# Shaping a minibinder for CtsR

The starting design is a 64-residue minibinder that rests two helices and their connecting loop against CtsR, a bacterial transcriptional regulator.

Target sequence: MRNISDIIEGYLKSIIEKEENASIEIKRNEIAERFQCVPSQINYVIKTRFTVERGYAVESKRGGGGYIRIYRVQSNSRKDLLEQALDILEAEASSTMAEDVIYRLTEEEIISEREAKLMLAAVGRTTLRYMLPERDALRSRILRAMLVTLLYEEVE

Starting binder: MLEKLKELEKLFERYQLEYFGDFEKDGGYNNPEALKEFKKAAKEFDIVNEIFDELIEELEEEEQ

Computed backbone of the complex, before any changes:
């Protein structure tokens, strides 16, 4: 059985990509009924797949009559997207934050899948396991160095 | 009371996210018994979340 969370994610992203303002408003119960799951699974998908680090902003209002609004954070250029990522990675980066940033860069075609795999390996949990308590700061510094390199590549 | 209730809701949300995440990492969709228990737990989470919504909305309206 395919992971229902991946199916819901794909559905919502496909709708957002079609909308003029890169956003969608949904009701939790309607999506849950469509995919024959419970609203709490919709919350899980929203909280794990539509993060700021992945380039999304989410607004929600509680209750059965409430809504969830998902916005794709817009970028005017490759430079703007790289600068946004650098801002997110300002001081510290958990492995989850790093993964999300790298996924966004891959989705926006700033980096290739091969580049993404190398970057994930370089800043991964196993690679940095000895660096407590400075691990997250070191992860940020390494990933930022890679992004600055990409930024200067565009200034030719 | 309202602030403590919201704090409890956030803690429960964290538990739910971890529960769903662990289920997926353990390949739970490929285990019929695990899938059955997952669906039951998810329905129970939904009931609890509705109770949080009702109580918080009532308390917020009373403070208005």
């Amino acid at each position: 059985m395919r992971n229902i969370s991946d199916i819901i994610e794909g559905y919502l992203k496909s709708i957002i990509e079609k909308e003029e303002n890169a956003s969608i408003e949904i009701k939790r119960n309607e999506i849950a009924e469509r995919f024959q799951c419970v609203p709490s699974q919709i919350n899980y998908v929203i909280k794990t797949r539509f993060t700021v680090e992945r380039g999304y902003a989410v607004e929600s209002k509680r209750g059965g009559g409430g809504y969830i609004r998902i916005y794709r954070v817009q970028s005017n250029s490759r430079k703007d997207l790289l600068e946004q990522a650098l801002d997110i990675l300002e001081a510290e980066a958990s492995s989850t934050m790093a993964e999300d940033v790298i996924y966004r860069l891959t989705e926006e075609e700033i980096i290739s899948e091969r580049e993404a795999k190398l970057m994930l390996a370089a800043v991964g949990r196993t690679t940095l396991r000895y660096m407590l308590p400075e691990r997250d700061a070191l992860r940020s510094r390494i990933l930022r160095a890679m992004l600055v390199t990409l930024l200067y590549e565009e200034v030719e | 009371m309202l602030e403590k209730l919201k704090e409890l809701e956030k803690l429960f949300e964290r538990y739910q996210l971890e529960y769903f995440g662990d289920f997926e990492k353990d390949g739970g969709y490929n285990n019929p018994e695990a899938l059955k228990e997952f669906k039951k737990a998810a329905k129970e989470f939904d009931i609890v979340n509705e109770i949080f919504d009702e109580l918080i909305e009532e308390l917020e309206e009373e403070e208005q």

The binder's first helix lays Leu17, Phe20 and Glu24 around the target's Tyr44, and its loop places Tyr29 against the target's N-terminus. Its second helix runs past CtsR's Val38 and Pro39 toward Arg62.

All structures and effects here come from a prediction model, and real binding may differ. Each round makes two substitutions in the binder and compares the result with the running best, initially the starting design.

## Round 1: Glu24 to Leu, Phe45 to Gln

What happens when one helix loses an acid and the other an aromatic ring?

Prediction: A large loss, with no reliable binding mode. In the first helix, Glu24 normally hydrogen bonds to the target's Asn3, Ser5 and Tyr44 and forms a salt bridge with Arg49. Leucine can do neither, which seems a likelier cause than replacing Phe45, a residue that only grazes CtsR's Ser40.

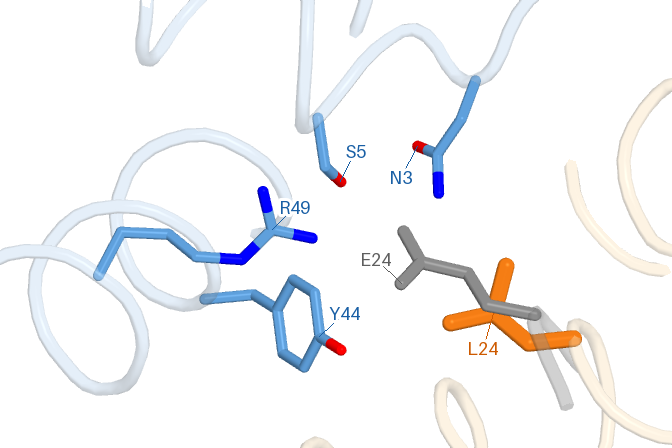
Glu24 to Leu, overlaid on the earlier pose near Asn3, Ser5, Tyr44 and Arg49, with the old side chain gray, the new one orange and target residues blue. Here and below, any dashes link polar atoms that lie close in one sampled model; a bond that most other predictions lack is treated as absent in the text.

## Round 2: Gln16 to Arg, Phe20 to Tyr

How does the first helix take an added charge and a hydroxyl?

Prediction: The modelled interface deteriorates sharply, leaving the binder's position uncertain. Gln16 only skims the target's Ser40, whereas Phe20 nestles against Ser40, Gln41 and Tyr44. That snug site may lack room for a hydroxyl, though the arginine could also be responsible.

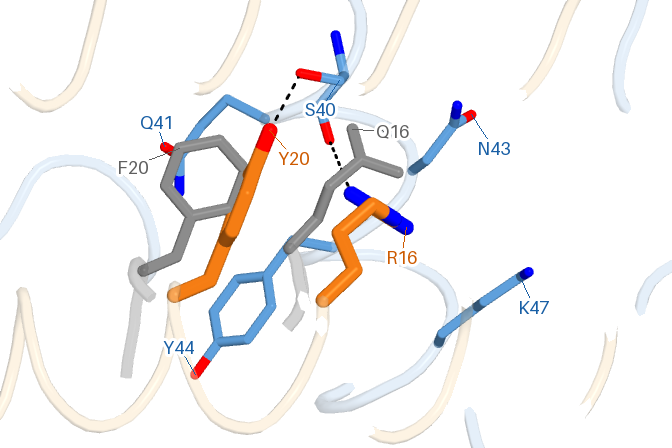
Gln16 to Arg and Phe20 to Tyr near the target's Ser40, Gln41, Tyr44 and Lys47.

## Round 3: Phe20 to His, Asp46 to Lys

What about a smaller ring and a reversed charge?

Prediction: Binding is expected to be weaker, and no dependable pose emerges. Histidine offers less nonpolar surface to the target's Tyr44. On the second helix, lysine replaces a short acid lying against CtsR's Pro39. Either could contribute.

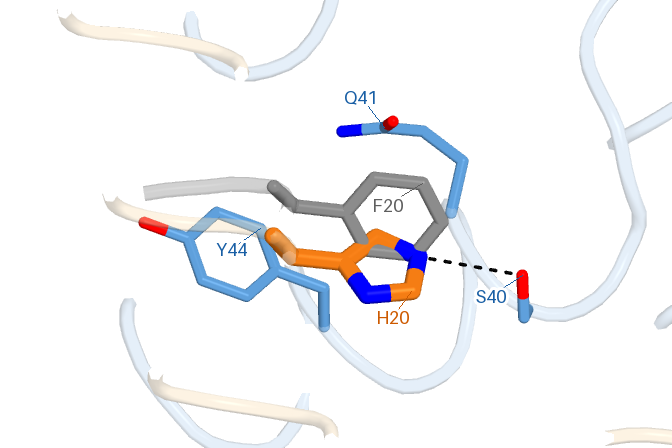
Phe20 to His beside the target's Ser40, Gln41 and Tyr44.

## Round 4: Gly21 to Pro, Asn30 to Asp

What follows from changing the first helix and the loop together?

Prediction: The pair is predicted to be deleterious, and the model cannot place the binder with confidence. Gly21 and Asn30 only brush the target's Tyr44 and Met1, respectively, so lost contacts explain little. Proline may distort the helix between Phe20 and Glu24.

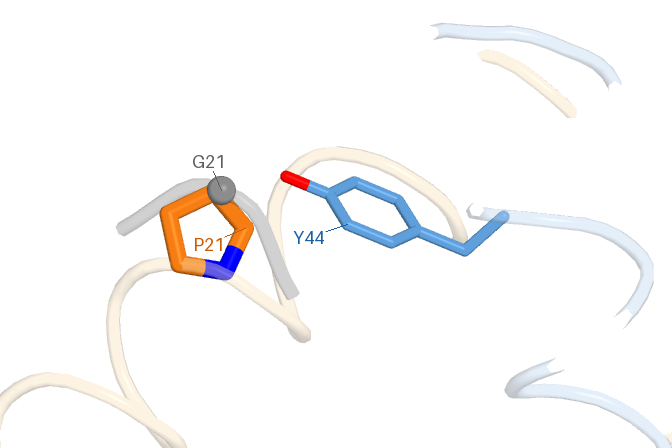
Gly21 to Pro next to the target's Tyr44.

## Round 5: Leu17 to Ile, Glu57 to Ile

How does an isoleucine in each helix fare?

Prediction: The modelled interface improves, and both substitutions enter the running best. Ile17 keeps leucine's contacts with the target's Tyr44 and Lys47, and Ile57 lies against Arg62 as glutamate did. The binder's Phe38 eases away from CtsR's Gln41. Isoleucine may suit the hydrocarbon stretches of lysine and arginine, but the contacts do not clearly explain the gain.

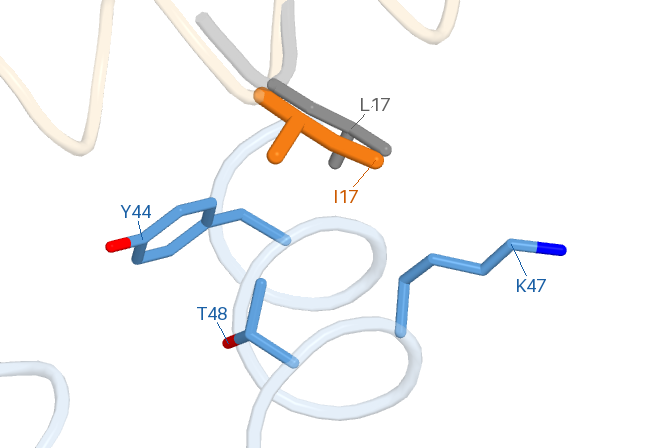
Leu17 to Ile beside the target's Tyr44, Lys47 and Thr48.

## Round 6: Ile17 to Asn, Glu24 to Leu

Can the first helix exchange a polar and a nonpolar position?

Prediction: Predicted binding is far weaker, with no settled pose. Asparagine puts an amide where Ile17 meets the target's Tyr44 and Lys47, while leucine again removes the hydrogen bonds and salt bridge of Glu24. Both look mismatched to their surroundings.

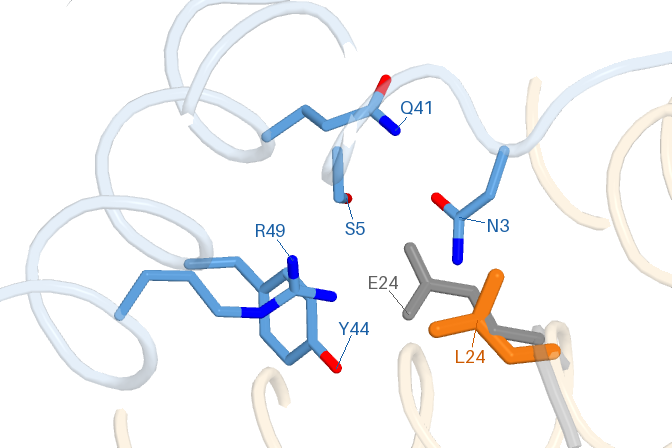
Glu24 to Leu, overlaid on the earlier pose near the target's Ser5, Tyr44 and Arg49.

## Round 7: Phe20 to Glu, Asn30 to Ala

What do an acid in the first helix and a trimmed loop residue bring?

Prediction: A steep loss, and the arrangement of the complex becomes unreliable. Glutamate puts a charge where a ring covered the target's Tyr44, probably an unfavorable exchange. Alanine also removes the hydrogen bond that Asn30 now makes to the backbone of CtsR's Met1.

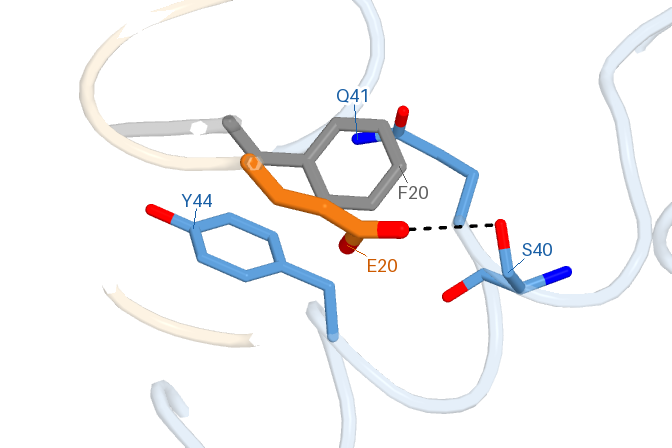
Phe20 to Glu near the target's Ser40, Gln41 and Tyr44.

## Round 8: Phe38 to Asn, Ala42 to Gly

What if two side chains on the second helix shrink?

Prediction: This is predicted to be beneficial, and both substitutions carry forward. Asn38, like the phenylalanine, only grazes the target's Gln41. Where Ala42 rested on CtsR's Val38, Gly42 makes a backbone hydrogen bond to Ser40. The binder's Phe45 also settles against that serine, although Tyr29 loses its hydrogen bond to the target's Gln41. Less bulk may let the helix approach more closely.

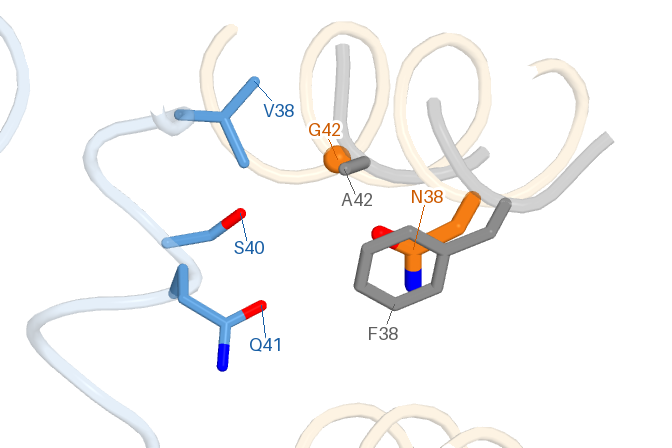
Phe38 to Asn and Ala42 to Gly facing the target's Val38, Ser40 and Gln41.

## Round 9: Glu24 to Lys, Phe45 to Asn

How do a base and a small amide serve at these positions?

Prediction: The modelled interface deteriorates badly, and no trustworthy pose remains. Lysine would bring a positive charge toward the target's Arg49, probably replacing attraction with repulsion. Asparagine also takes away the ring now resting on CtsR's Ser40.

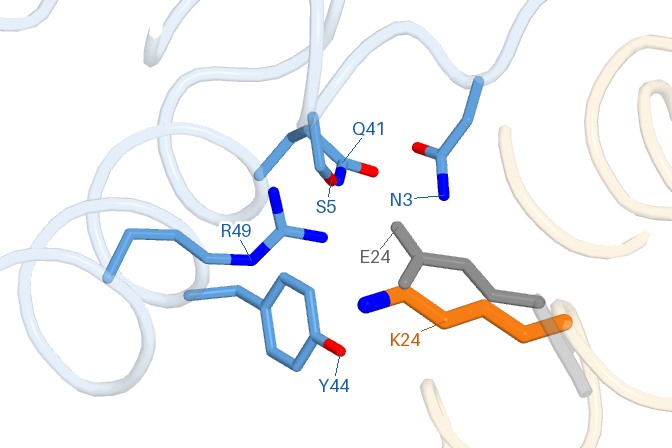
Glu24 to Lys, overlaid on the earlier pose near the target's Ser5, Tyr44 and Arg49.

## Round 10: Ile17 to Val, Phe20 to Leu

What is the effect of smaller hydrophobic residues on the first helix?

Prediction: A loss is predicted. Val17 still meets the target's Tyr44 and Lys47, but Leu20 retains only Tyr44, giving up Ser40 and Gln41. At CtsR's Asn3, the binder's Tyr29 gains a hydrogen bond while Glu24 loses contact. Leucine seems too small to span phenylalanine's site.

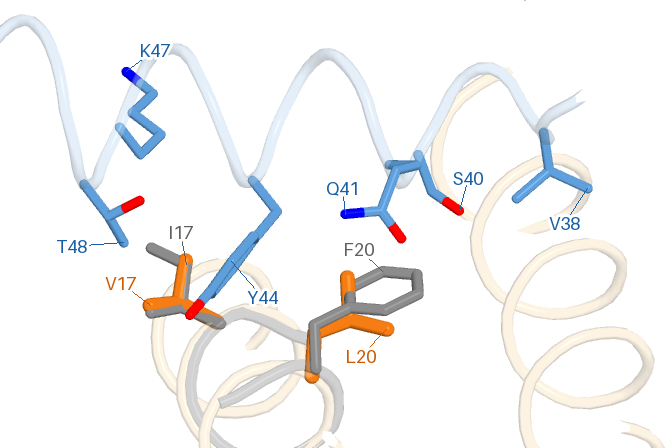
Ile17 to Val and Phe20 to Leu near the target's Ser40, Gln41, Tyr44 and Lys47.

## Round 11: Asn49 to His, Ile57 to Phe

How does the second helix respond to two new rings?

Prediction: Modelled binding is weaker. His49 trades slight contact with the target's Ser40 and Asn43 for packing and a hydrogen bond with Arg28, and Phe57 reaches Gly63 as well as Arg62. Other polar contacts appear, including a salt bridge from the binder's Asp46 to CtsR's Arg28, while Glu13 stops leaning on the target's Lys47. These mostly added contacts do not explain the loss.

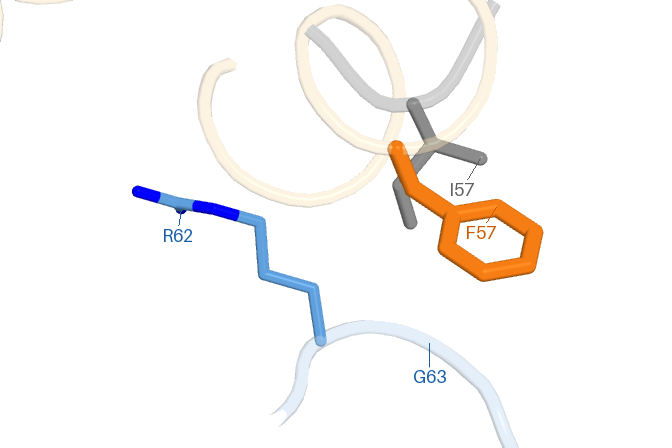
Ile57 to Phe beside the target's Arg62 and Gly63.

## Round 12: Glu24 to Asp, Asp53 to His

What comes of shortening one acid and replacing another?

Prediction: The pair is predicted to be strongly deleterious. Asp24 keeps the target's Asn3 and Ser5 but loses Tyr44 and the Arg49 salt bridge, suggesting that reach matters alongside charge. On the second helix, His53 touches CtsR's Arg62 and Gly63 and hydrogen bonds to the arginine's backbone, but the salt bridge there is gone. The binder's Ile17, Tyr29 and Asp46 also shed contacts.

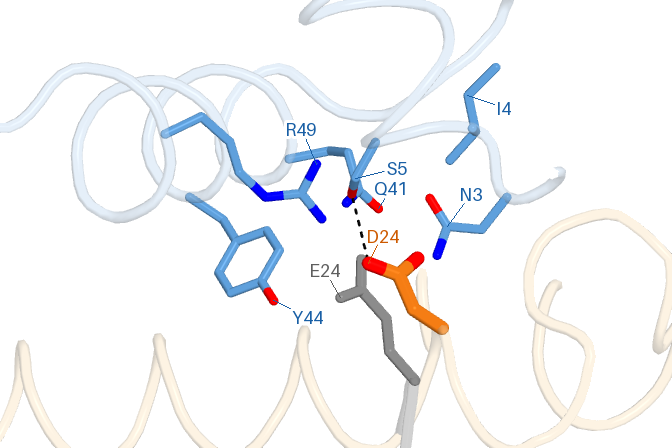
Glu24 to Asp among the target's Asn3, Ser5, Tyr44 and Arg49.

## Round 13: Glu9 to Arg, Phe20 to Ile

How do a charge reversal and a branched side chain affect the first helix?

Prediction: The modelled interface deteriorates. Glu9's salt bridge with the target's Arg62 disappears, and Arg9 finds no lasting partner. The binder's Asp53 loses Arg62 too, perhaps because the like charges push apart. Ile20, as with leucine, reaches only CtsR's Tyr44.

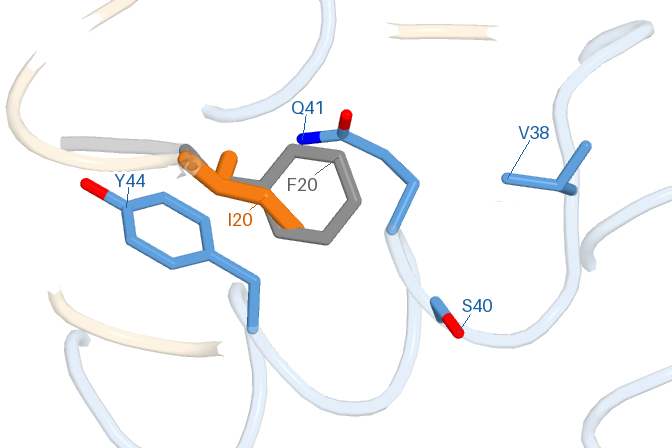
Phe20 to Ile near the target's Ser40, Gln41 and Tyr44.

## Round 14: Lys43 to Tyr, Ile56 to Gln

What do an aromatic ring and an amide do on the second helix?

Prediction: A large loss is expected. Lys43 only brushed the target's Val38, and Tyr43 makes no persistent contact. Gln56 stays against CtsR's Arg62 and adds a hydrogen bond, while the binder's Asp46 slips off the target's Ser40. Isoleucine's nonpolar surface may be worth more than that bond, but the contacts hardly account for such a drop.

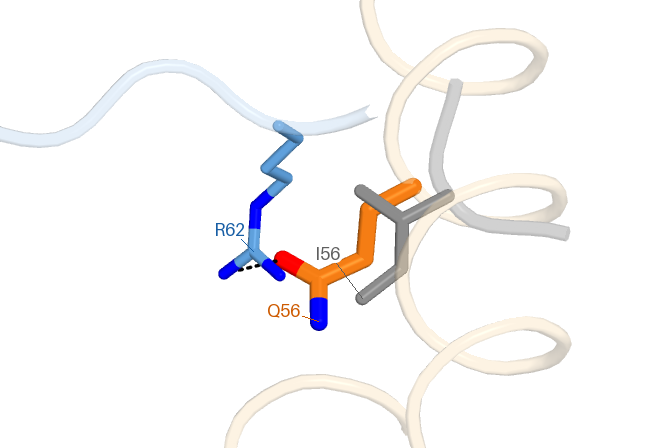
Ile56 to Gln beside the target's Arg62.

## Round 15: Gly21 to His, Asn31 to Asp

What about a ring in the first helix and an acid in the loop?

Prediction: The pair is predicted to be neutral, and the running best stays as it is. His21 makes fuller contact with the target's Tyr44 than glycine did, while Glu24 loses its packing with CtsR's Asn3. Neither residue at position 31 engages the target steadily. Position 21 appears to have room for a side chain.

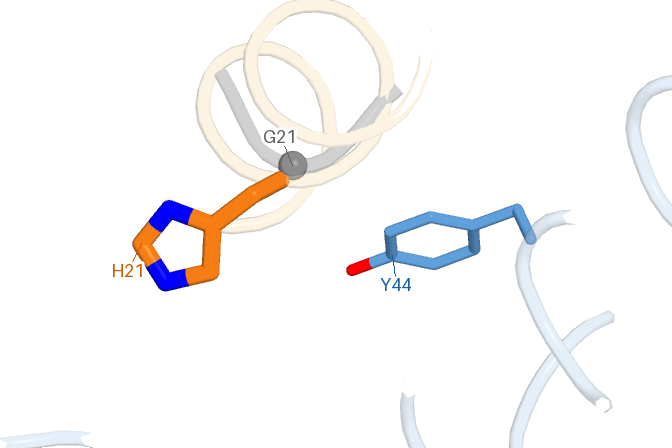
Gly21 to His against the target's Tyr44.

## Round 16: Glu9 to Tyr, Gly42 to Asn

How does a larger residue in each helix fare?

Prediction: Expected binding is much weaker, and the binder has no convincing placement. Tyrosine cannot keep Glu9's salt bridge with the target's Arg62. Asparagine may also crowd the spot where Gly42's backbone meets CtsR's Ser40.

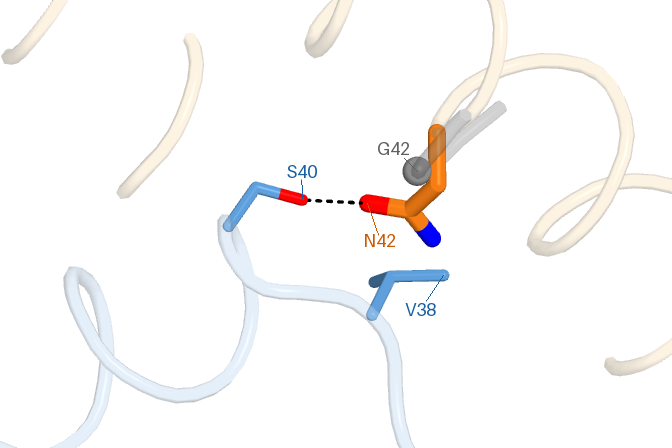
Gly42 to Asn near the target's Val38 and Ser40.

## Round 17: Ile17 to Glu, Asp53 to Tyr

What if the first helix gains an acid and the second gives one up?

Prediction: The modelled interface deteriorates severely, leaving the pose in doubt. Glutamate could in principle pair with the target's Lys47, but it replaces nonpolar contact with that residue and Tyr44. Tyrosine removes Asp53's salt bridge with CtsR's Arg62. Both changes plausibly contribute.

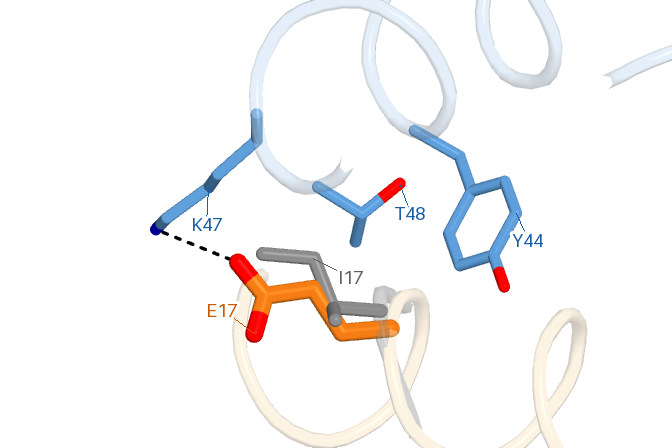
Ile17 to Glu near the target's Tyr44, Lys47 and Thr48.

## Round 18: Lys39 to Phe, Glu50 to Asp

How does the second helix take a hydrophobic ring and a shorter acid?

Prediction: A gain is predicted, and this becomes the running best. Lys39 only skimmed the target's Val38, whereas Phe39 sits against it, and the binder's Tyr29 gains a hydrogen bond to CtsR's Asn3. Position 50 has no stable target contact before or after. The new hydrophobic pairing is the likelier explanation, though it is not tested alone.

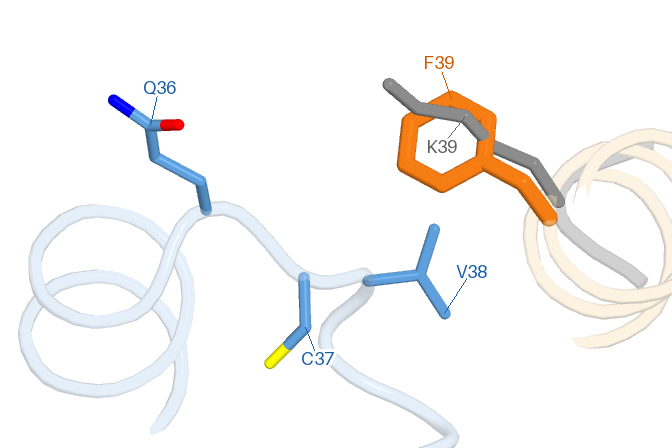
Lys39 to Phe beside the target's Gln36, Cys37 and Val38.

## Round 19: Glu24 to Ile, Gly42 to Leu

What does a branched hydrophobic residue in each helix bring?

Prediction: Predicted binding falls sharply, with no credible pose. Isoleucine cannot replace Glu24's bonds to the target's Ser5, Tyr44 and Arg49, and leucine probably obstructs the close approach of position 42 to CtsR's Ser40.

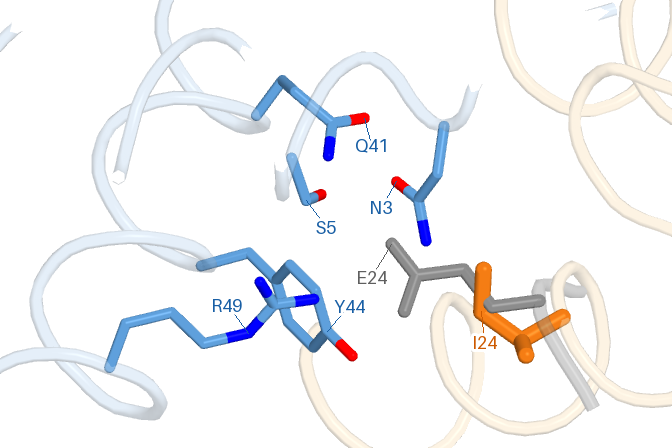
Glu24 to Ile, overlaid on the earlier pose near the target's Ser5, Tyr44 and Arg49.

## The final design

The best design overall comes from round 18 and carries Leu17 to Ile, Phe38 to Asn, Lys39 to Phe, Ala42 to Gly, Glu50 to Asp and Glu57 to Ile. Its interface is modelled with confidence, and its predicted binding is far stronger than that of the starting design.

Final binder: MLEKLKELEKLFERYQIEYFGDFEKDGGYNNPEALKENFKAGKEFDIVNDIFDELIIELEEEEQ

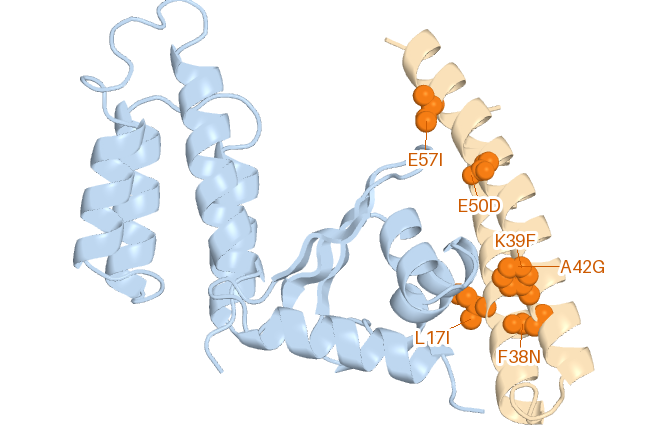
The final complex, with the target pale blue, the binder pale orange and side chains that differ from the start as orange spheres.

## What CtsR wants from a binder

Because substitutions come in pairs, preferences at single positions are inferences. Around the target's Tyr44, the predictions favor isoleucine at binder position 17, phenylalanine at 20 and glutamate at 24. The ring spans CtsR's Ser40, Gln41 and Tyr44, and the acid is long enough to link Ser5, Tyr44 and Arg49. Every variant replacing Phe20 or Glu24 fares worse, even with similar residues.

Along the second helix, the predictions favor Phe39 against the target's Val38, with Gly42, Phe45 and Asp46 close around its Ser40. For CtsR's Arg62, they favor acids at binder positions 9 and 53 and isoleucines at 56 and 57. The binder's Glu13 pairs with the target's Lys47 and its Tyr29 covers the N-terminus, though neither is varied.

The predictions argue against polar residues at binder position 17, proline at 21, bulk at 42 and positive charges facing the target's arginines.